Shaping an antibody Fv against the protein B0R6T4

A valine sits on a loop of the target protein, UniProt B0R6T4, offering a hydrophobic side chain in a mostly polar neighborhood. Around it lie loops bearing aspartates and a helix bearing arginines. We follow a series of antibody Fv mutants at this site, comparing each with the best design so far. Each mutation's effect on binding is judged computationally, and the structures too are predicted rather than measured.

Target sequence: MARFGVDEAGKGPVLGSMFAAAVAGDPAAVPDGVADSKRLSADRRAELDDRVRASMRVGVAEVPVDRIDDPETDMNTLTVAAQADALGRVVADGMAGYVDAGDVNEQRFGRRVANRVAADVAVTAEHGADDEYDLVAAASIVAKVARDAHVDALAAAFDADIGSGYPSDSTTREFLAAYVREHGELPECARASWQTSRDALGAAEQSALDEF

Starting design: VH: EVQLVESGGGLVKPGGSLRLSCAASGFRFSEAWMSWVRQAPGKGLEWVGRIKSMYDSETTDYAAPVQGRFTISRDDSKNTLYLQMNSLKTEDTAVYYCTTEYRDEGYYFWYWGQGTLVTVSS VL: DVQMTQSPSSLSASVGDRVTITCRASQGISSALAWYQQRPGKAPNLLIFDASSLESGVPSRFSGSGSGTDFTLTISTLQPEDFATYYCQQANSFPLTFGQGTKVEIK

The two are predicted to dock like this:
């Protein structure tokens, strides 16, 4: 019996895109080991991602920085749209499954996702669904691997160590500070609306004023 | 089970200050937009202000009567919402409710605390 | 700001009565309207959102209708627990504003 799971990765970083992933297929075909996704090394996640893609249907949706920074949107609405986009790539009428709830009201989140999918699907949204359902855990792995690849591509494009892209990562903060100091502006990959980005701009402006 | 528990209310003289807290549990607080709504004794409900989630830059918005006097903040590590009230006036006397603000083609208040009374009088 | 006017400000009714409360917005708000119930000494509870959608756990005797500027809350068969104050709230634009409330009292 074919089912689906949906999750996202990259809500919190200051650098780069958010990704949603949907995994559809027979739950019995889900590779062993997906339930430990939070404890996996990057290499093991990539291995599991390969296995998931080999045995199941996978959809991925990207939310780029310019959409994240759009003042007409918010992250909960973007999460709904991304999950629905990913899900719409893999489902058919009559399918049912679980999504990781990205908002306080689980039932409403599930309805918003279902309403944006063209196929007639039954969506059940739960907080922590990636801990409870193997298909959602598989989707979590796929989303995280997509995010990791995106960060690697950004690092290559800037020819720099950019860290994980999270505000808590000192390498990420050092990259931002250095880039703003050298260029007078944020890199294109930075979420300008994040406090970490505003802090980097403010620190560079203060240093320039101190020199004059 | 979702719970919102306000505290910090009391009696204060005009011009004084007071800090309200709202302890949250039973949901992912860091993902929630949070609001304060107040109700003067025997009167209706009035929106005070809100703070967005960390994913929306924790930006704040305030109703005109409190702009510049009230500051909303949050501590996601403690699952706690705060309202700092300065330069208090007698018209600020109300029960203050902590609530979750939910966006879905509109802005709605889903979970409510039981409220904490602030009395501003000489 | 969008002003919300409720009518009536209070009413007396008996158990079993049909109760109708209206809410008018000073400008169009599409369907972005909520209804809240507040029992004496308690916090408000969300009853209806998006003009006509019932929140989880709300009895089917409650219904909402309307769009644009004119909205209605109906209680088809009033129960003892329904004696409360009801508020509408426009959810379309900031600042978010409430109607002044309608107190439903036992006759």
């Amino acid at each position: 019996m074919a089912r689906f799971g949906v999750d996202e990765a990259g809500k919190g970083p200051v650098l780069g895109s958010m990704f949603a992933a949907a995994v559809a297929g027979d739950p019995a075909a889900v590779p062993d080991g997906v339930a430990d996704s939070k404890r996996l090394s990057a290499d093991r996640r990539a291995e599991l991602d390969d296995r998931v893609r080999a045995s199941m249907r996978v959809g991925v949706a990207e939310v780029p920085v310019d959409r994240i920074d759009d003042p007409e949107t918010d992250m909960n609405t973007l999460t709904v749209a991304a999950q629905a986009d990913a899900l719409g790539r893999v489902v058919a009428d009559g399918m049912a499954g679980y999504v990781d709830a990205g908002d306080v009201n689980e039932q409403r989140f599930g309805r918003r996702v279902a309403n944006r999918v063209a196929a007639d699907v039954a969506v059940t949204a739960e907080h922590g669904a990636d801990d409870e359902y193997d298909l959602v855990a598989a989707a979590s792995i796929v989303a995280k691997v997509a995010r990791d690849a995106h960060v690697d591509a950004l690092a290559a494009a800037f020819d720099a160590d950019i860290g994980s892209g999270y505000p808590s990562d000192s390498t990420t903060r050092e990259f931002l500070a250095a880039y703003v100091r050298e260029h007078g502006e944020l890199p294109e990959c930075a979420r300008a609306s994040w406090q970490t980005s505003r802090d980097a701009l403010g620190a560079a402006e203060q240093s320039a004023l101190d020199e004059f | 089970e979702v719970q919102l528990v306000e505290s910090g209310g009391g009696l204060v003289k005009p011009g004084g200050s007071l800090r309200l807290s709202c302890a949250a549990s039973g949901f992912r607080f860091s993902e929630a937009w949070m609001s304060w709504v107040r109700q003067a004794p025997g009167k209706g409900l009035e929106w005070v202000g809100r703070i967005k989630s960390m994913y929306d830059s924790e930006t704040t918005d305030y109703a005109a009567p409190v702009q510049g006097r009230f500051t909303i903040s949050r501590d996601d590590s403690k699952n706690t919402l705060y309202l700092q009230m300065n330069s208090l006036k007698t018209e600020d006397t109300a029960v203050y409710y902590c609530t979750t603000e939910y966006r879905d083609e509109g802005y709605y208040f889903w979970y409510w605390g039981q409220g904490t009374l602030v009395t501003v009088s000489s | 700001d969008v002003q919300m006017t409720q009518s009536p400000s209070s009413l007396s009714a008996s158990v079993g009565d049909r109760v109708t409360i209206t809410c008018r917005a000073s400008q169009g708000i599409s369907s972005a309207l909520a209804w809240y119930q507040q029992r004496p000494g308690k916090a408000p509870n969300l009853l209806i959102f998006d003009a006509s959608s019932l929140e989880s756990g709300v009895p089917s005797r409650f219904s909402g209708s309307g769009s644009g500027t004119d909205f209605t809350l109906t209680i088809s068969t009033l129960q003892p627990e329904d004696f409360a104050t009801y508020y509408c709230q426009q959810a379309n634009s900031f600042p978010l504003t409430f109607g002044q409330g309608t107190k439903v009292e036992i006759k």

Residues are numbered sequentially along each chain, not by an antibody convention. Antibody residues are labeled heavy or light, and all others belong to the target.

In the starting model, the valine, V104, lies against heavy F27 and heavy Y111. Salt bridges join heavy R28 to D100, heavy E31 to K11, heavy R103 to D74 and heavy D104 to R112. In CDR-H2, heavy Y55 and heavy D56 rest on M75.

The first mutant combines heavy S57K with heavy Y102P, and it ranks far worse than the starting design. The serine, in CDR-H2, hydrogen-bonds to the backbone of S193, while the tyrosine, in CDR-H3, lies against D103 and R108. The mutant cannot be placed reliably on the target, so its contacts are unknown. Lysine adds length and charge, and proline removes an aromatic ring and constrains the backbone. Either could be responsible.

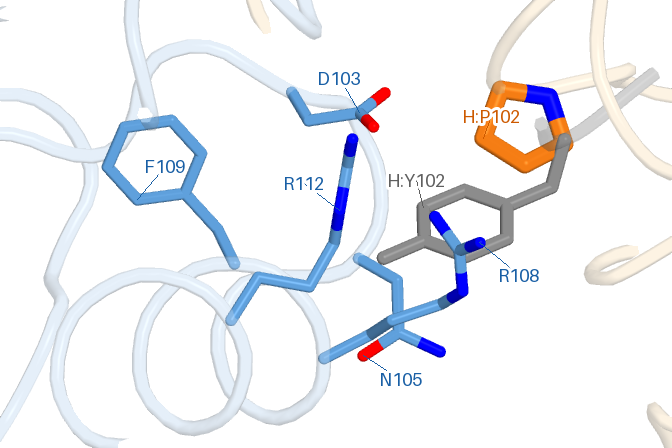
Heavy Y102P near target D103, N105, R108 and R112, with the old side chain in gray, the new one in orange and target residues in blue. Throughout, dashed lines are the polar contacts of just the one model drawn; the text follows the consensus of the predictions, so the two can differ.

Heavy Y102R, made alone, is strongly disfavored by the calculation. Again there is no trustworthy model of the complex, but this time the loss belongs to one position. A plausible reading is that the ring provides a surface for R108 to rest on, whereas arginine confronts it with another positive charge.

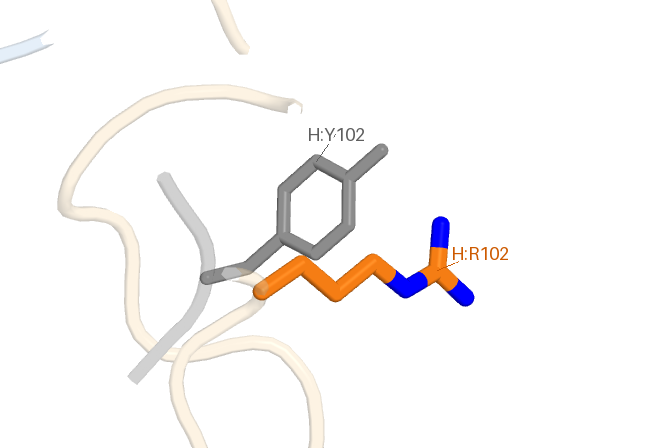
Heavy Y102R, with the old binder laid onto the new pose and no target residue near enough to draw.

With heavy S57V and heavy Y108G, the modelled interface deteriorates sharply, and no dependable pose emerges. Valine lacks the hydroxyl that serine offers to the S193 backbone. Heavy Y108 has no persistent contact with the target, but replacing it with glycine may loosen CDR-H3. The two effects cannot be separated.

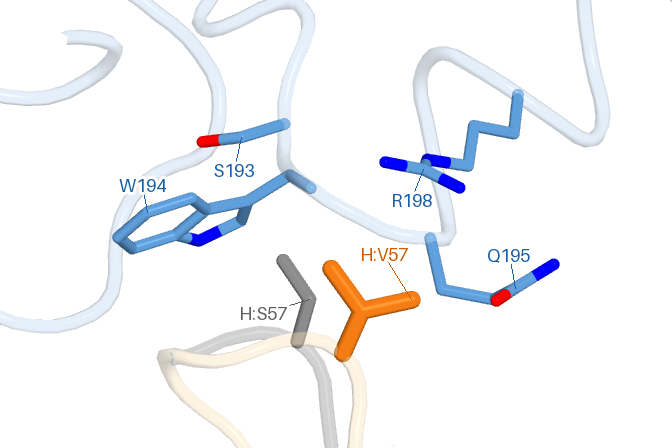
Heavy S57V beside target S193, W194, Q195 and R198.

Pairing heavy S57G with light F49Y is computed to be favorable, and this mutant becomes the best design so far. The serine's bond to S193 gives way to a hydrogen bond between the glycine backbone and that of Q195, and nearby heavy T59 comes to rest on R198. Glycine may let the loop settle in a way that a side chain prevents. In the framework, light F49 lies against R108, but the tyrosine replacing it has no steady partner in this model.

The improvement comes despite losses elsewhere: heavy R28 gives up its salt bridge to D100, heavy E31 its backbone bond to N76, and heavy Y55 its contact with M75. Neither mutation can be credited alone, and both are carried forward.

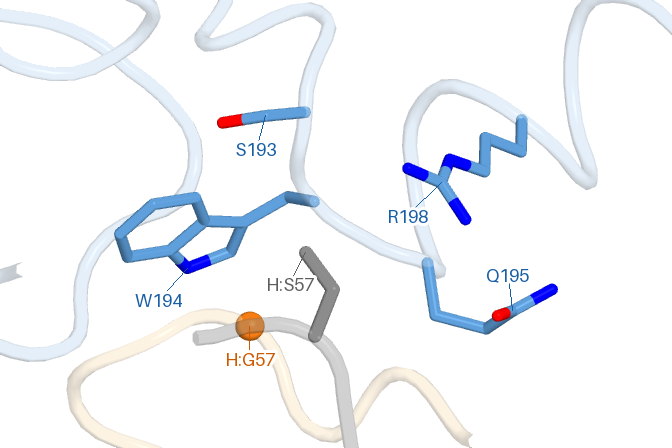
Heavy S57G beside target S193, W194, Q195 and R198.

The next mutant carries heavy G57E and the reversion light Y49F, and it ranks far worse. With no reliable pose, the fate of the backbone bond to Q195 cannot be read. Lysine, valine and glutamate at heavy 57 have all appeared in strongly disfavored mutants, which suggests little room for anything larger than serine. Each came with a second mutation, however, so this remains an inference.

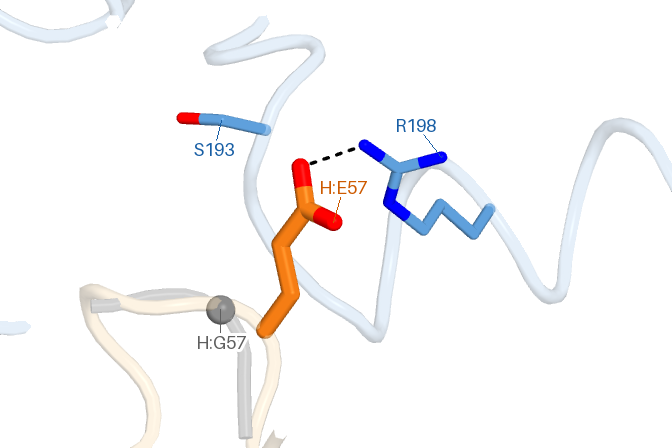
Heavy G57E near target S193 and R198, with the old binder laid onto the new pose.

Heavy D56Y together with light Y49F is computed to be highly unfavorable. The aspartate sits close to the like charge of D74, but it also fits against M75 and hydrogen-bonds to that residue's backbone. The mutant yields no credible complex. Tyrosine may be too large for this spot, so that removing an apparent repulsion costs more than it returns.

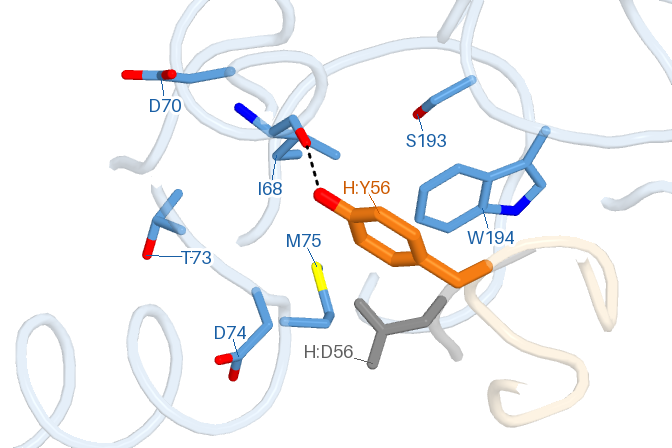
Heavy D56Y among target T73, D74, M75, S193 and W194.

Heavy D56W, again with light Y49F, also ranks far worse and leaves the pose unresolved. Tryptophan is bulkier still and cannot accept a backbone hydrogen bond from M75 as a carboxylate can. Both aromatic mutants share the light-chain reversion, which may contribute. Yet the starting design forms a defined interface with light F49, so suspicion falls mainly on heavy 56.

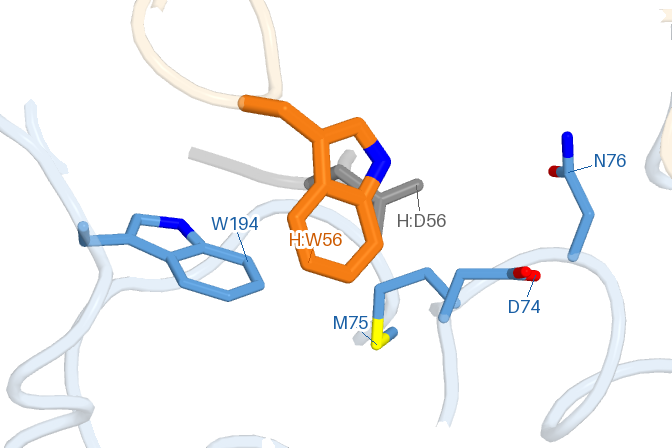
Heavy D56W beside target D74, M75, N76 and W194.

When heavy E31N and heavy W110Q are introduced together, the modelled interface improves greatly, and both are carried forward. In the preceding best design, heavy E31 no longer has its initial salt bridge to K11 and only grazes N76, H127 and the loop from A101 to D103. Asparagine hydrogen-bonds to K11, and its backbone bonds to N76. A short, neutral amide may be easier to accommodate near the acidic D103.

At heavy 110, tryptophan simply leans on R108, whereas glutamine hydrogen-bonds to it and lies against N105. Heavy R28 also regains D100, and heavy Y55 settles on M75 and W194. The contacts of heavy R28 with H127, heavy G57 with Q195 and heavy T59 with R198 are lost. Both new amides find polar partners, and the gain belongs to the pair.

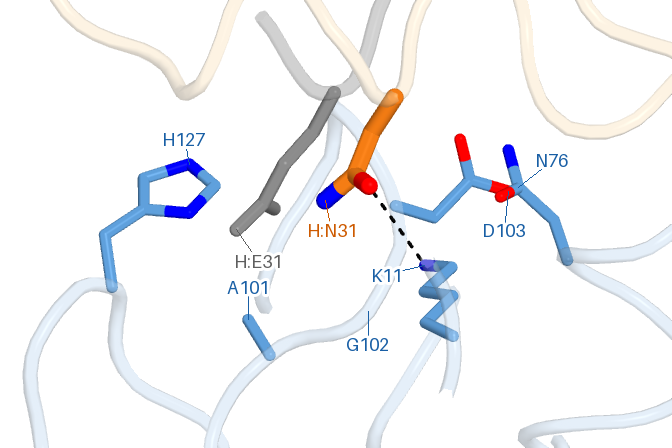
Heavy E31N among target K11, N76, A101, G102, D103 and H127.

Heavy R28K is disfavored by the calculation. Arginine forms a salt bridge with D100, despite the nearby positive charge of K38, while lysine makes no lasting contact. The charge is conserved, so the difference probably lies in the reach and hydrogen-bonding geometry of the guanidinium group. Farther away, heavy Y102 and heavy Q110 lose their hydrogen bonds to R108, and light Y49 loses one it had acquired with R111.

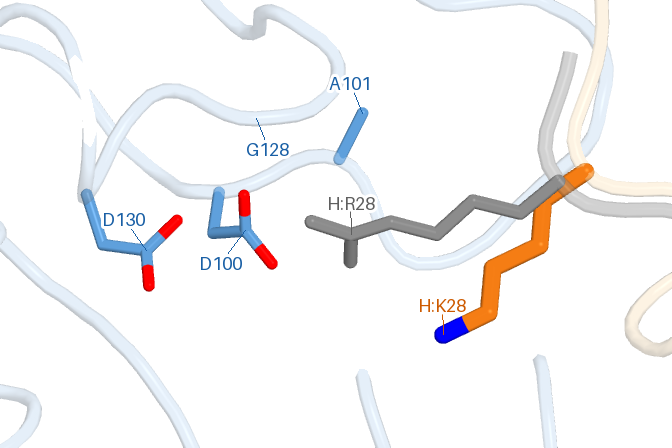
Heavy R28K near target D100, A101, G128 and D130.

The mutant with heavy Y111Q ranks far worse. Tyrosine does two jobs here, covering V104 and hydrogen-bonding to N105, whereas glutamine merely brushes the valine. A new bond from heavy R103 to T77 does not make up the difference. The hydrophobic valine seems to need a broad ring against it, which a flexible amide cannot supply.

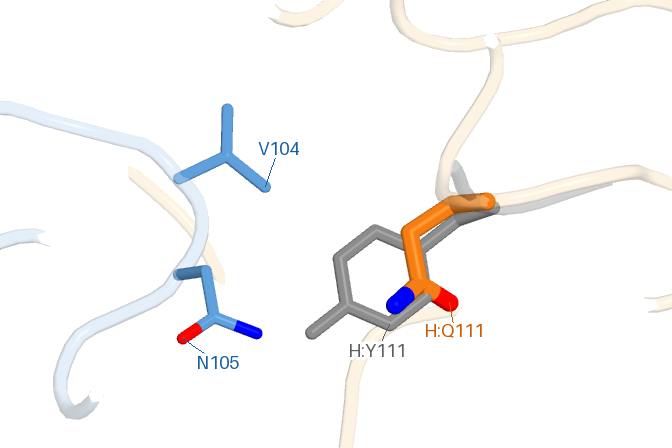
Heavy Y111Q beside target V104 and N105.

Heavy Q110E is favored by the calculation and joins the best design so far. Glutamate keeps the contact with N105, adds a hydrogen bond to it, and turns the hydrogen bond with R108 into a salt bridge. Because glutamine and glutamate have nearly the same shape, charge is the likely source of the gain. Light E55 loses its own salt bridge to R108, so the arginine has in effect changed partners.

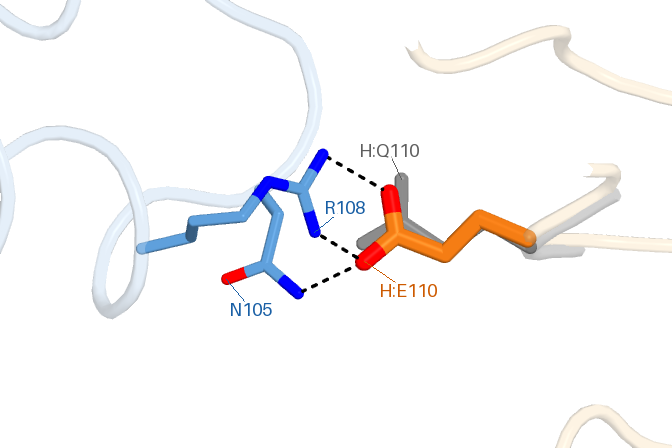
Heavy Q110E beside target N105 and R108.

Combining heavy R103A with heavy D104Y leaves the ranking about the same, and neither is retained. At this stage the arginine lies along T73 and D74 and bonds to the backbones of E72 and T73, while alanine scarcely reaches the target. Tyrosine gives up the aspartate's salt bridge with R112 but rests against both R112 and T77. Meanwhile light Y49 and light E55 engage R108, and light S56 bonds to R111. These gains may offset the lost polar contacts.

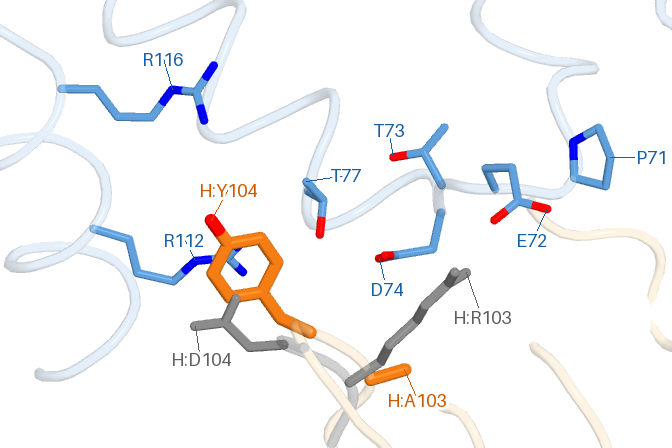
Heavy R103A and heavy D104Y near target E72, T73, D74, T77 and R112.

With heavy A32L and heavy D104Y, the modelled interface deteriorates severely. Leucine presses on V104, which alanine hardly reaches, and the tyrosine now only skims R112, with no salt bridge to replace the aspartate's. Across CDR-H1, heavy F27 loses H127, heavy R28 loses D100, and heavy N31 trades K11 for the backbone of G102. Since heavy D104Y is tolerated in the previous mutant, the larger leucine may be displacing the loop, although it is never tested alone.

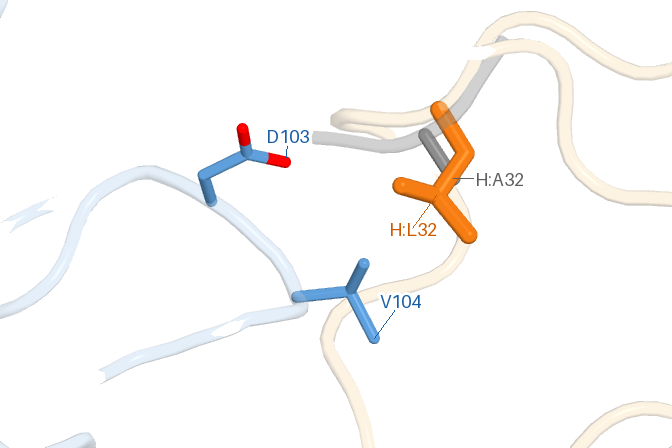
Heavy A32L beside target D103 and V104.

Heavy R103H is computed to be roughly neutral and is not kept. Histidine lacks the arginine's bonds to the E72 and T73 backbones, but it lies against D74 and hydrogen-bonds to it. Light Y49 and light E55 again pick up R108. Together with the alanine-containing mutant, this suggests that heavy 103 is permissive, however well connected its arginine appears.

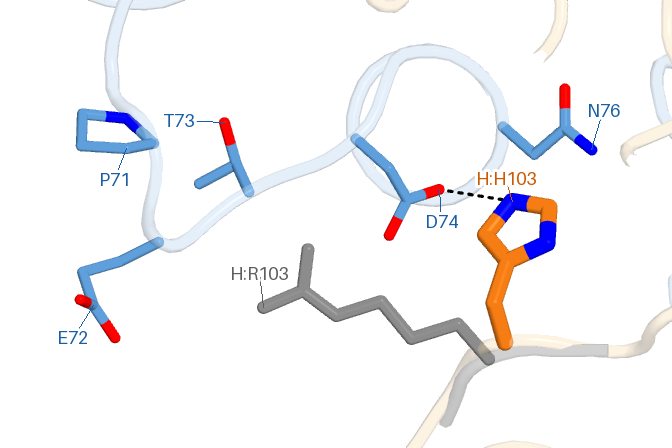
Heavy R103H near target P71, E72, T73, D74 and N76.

The best design overall is therefore the one obtained with heavy Q110E. Relative to the start it carries heavy E31N, heavy S57G, heavy W110E and light F49Y. It ranks far better than the starting design, and its interface is predicted with confidence.

Final design: VH: EVQLVESGGGLVKPGGSLRLSCAASGFRFSNAWMSWVRQAPGKGLEWVGRIKSMYDGETTDYAAPVQGRFTISRDDSKNTLYLQMNSLKTEDTAVYYCTTEYRDEGYYFEYWGQGTLVTVSS VL: DVQMTQSPSSLSASVGDRVTITCRASQGISSALAWYQQRPGKAPNLLIYDASSLESGVPSRFSGSGSGTDFTLTISTLQPEDFATYYCQQANSFPLTFGQGTKVEIK

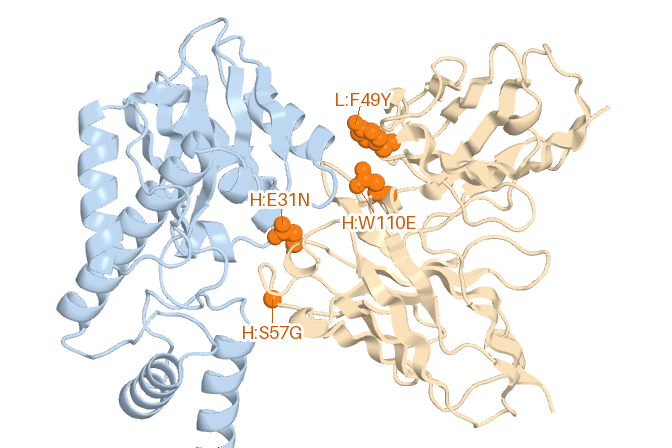
The final complex, with the target in pale blue, the binder in pale orange and the side chains that differ from the start as orange spheres.

Against this target, the predictions favor aromatic rings around V104, supplied by heavy F27 and heavy Y111, with well-matched polar groups nearby. R108 is best served by tyrosine at heavy 102 and glutamate at heavy 110, and D100 by arginine at heavy 28. Evidence from paired mutations supports a neutral amide at heavy 31 for K11, glycine at heavy 57 near R198, and tyrosine at light 49 near R111. It also supports keeping the compact aspartate at heavy 56, which joins heavy Y55 against M75. Heavy 103 allows more variety, as may heavy 104 in some combinations.

The calculations argue against replacing the tyrosine at heavy 102 with a positive charge, removing the ring at heavy 111, or treating lysine as equivalent to arginine at heavy 28. With less certainty, they also disfavor added bulk at heavy 32, 56 and 57, where small residues appear to let the loops sit close to the target.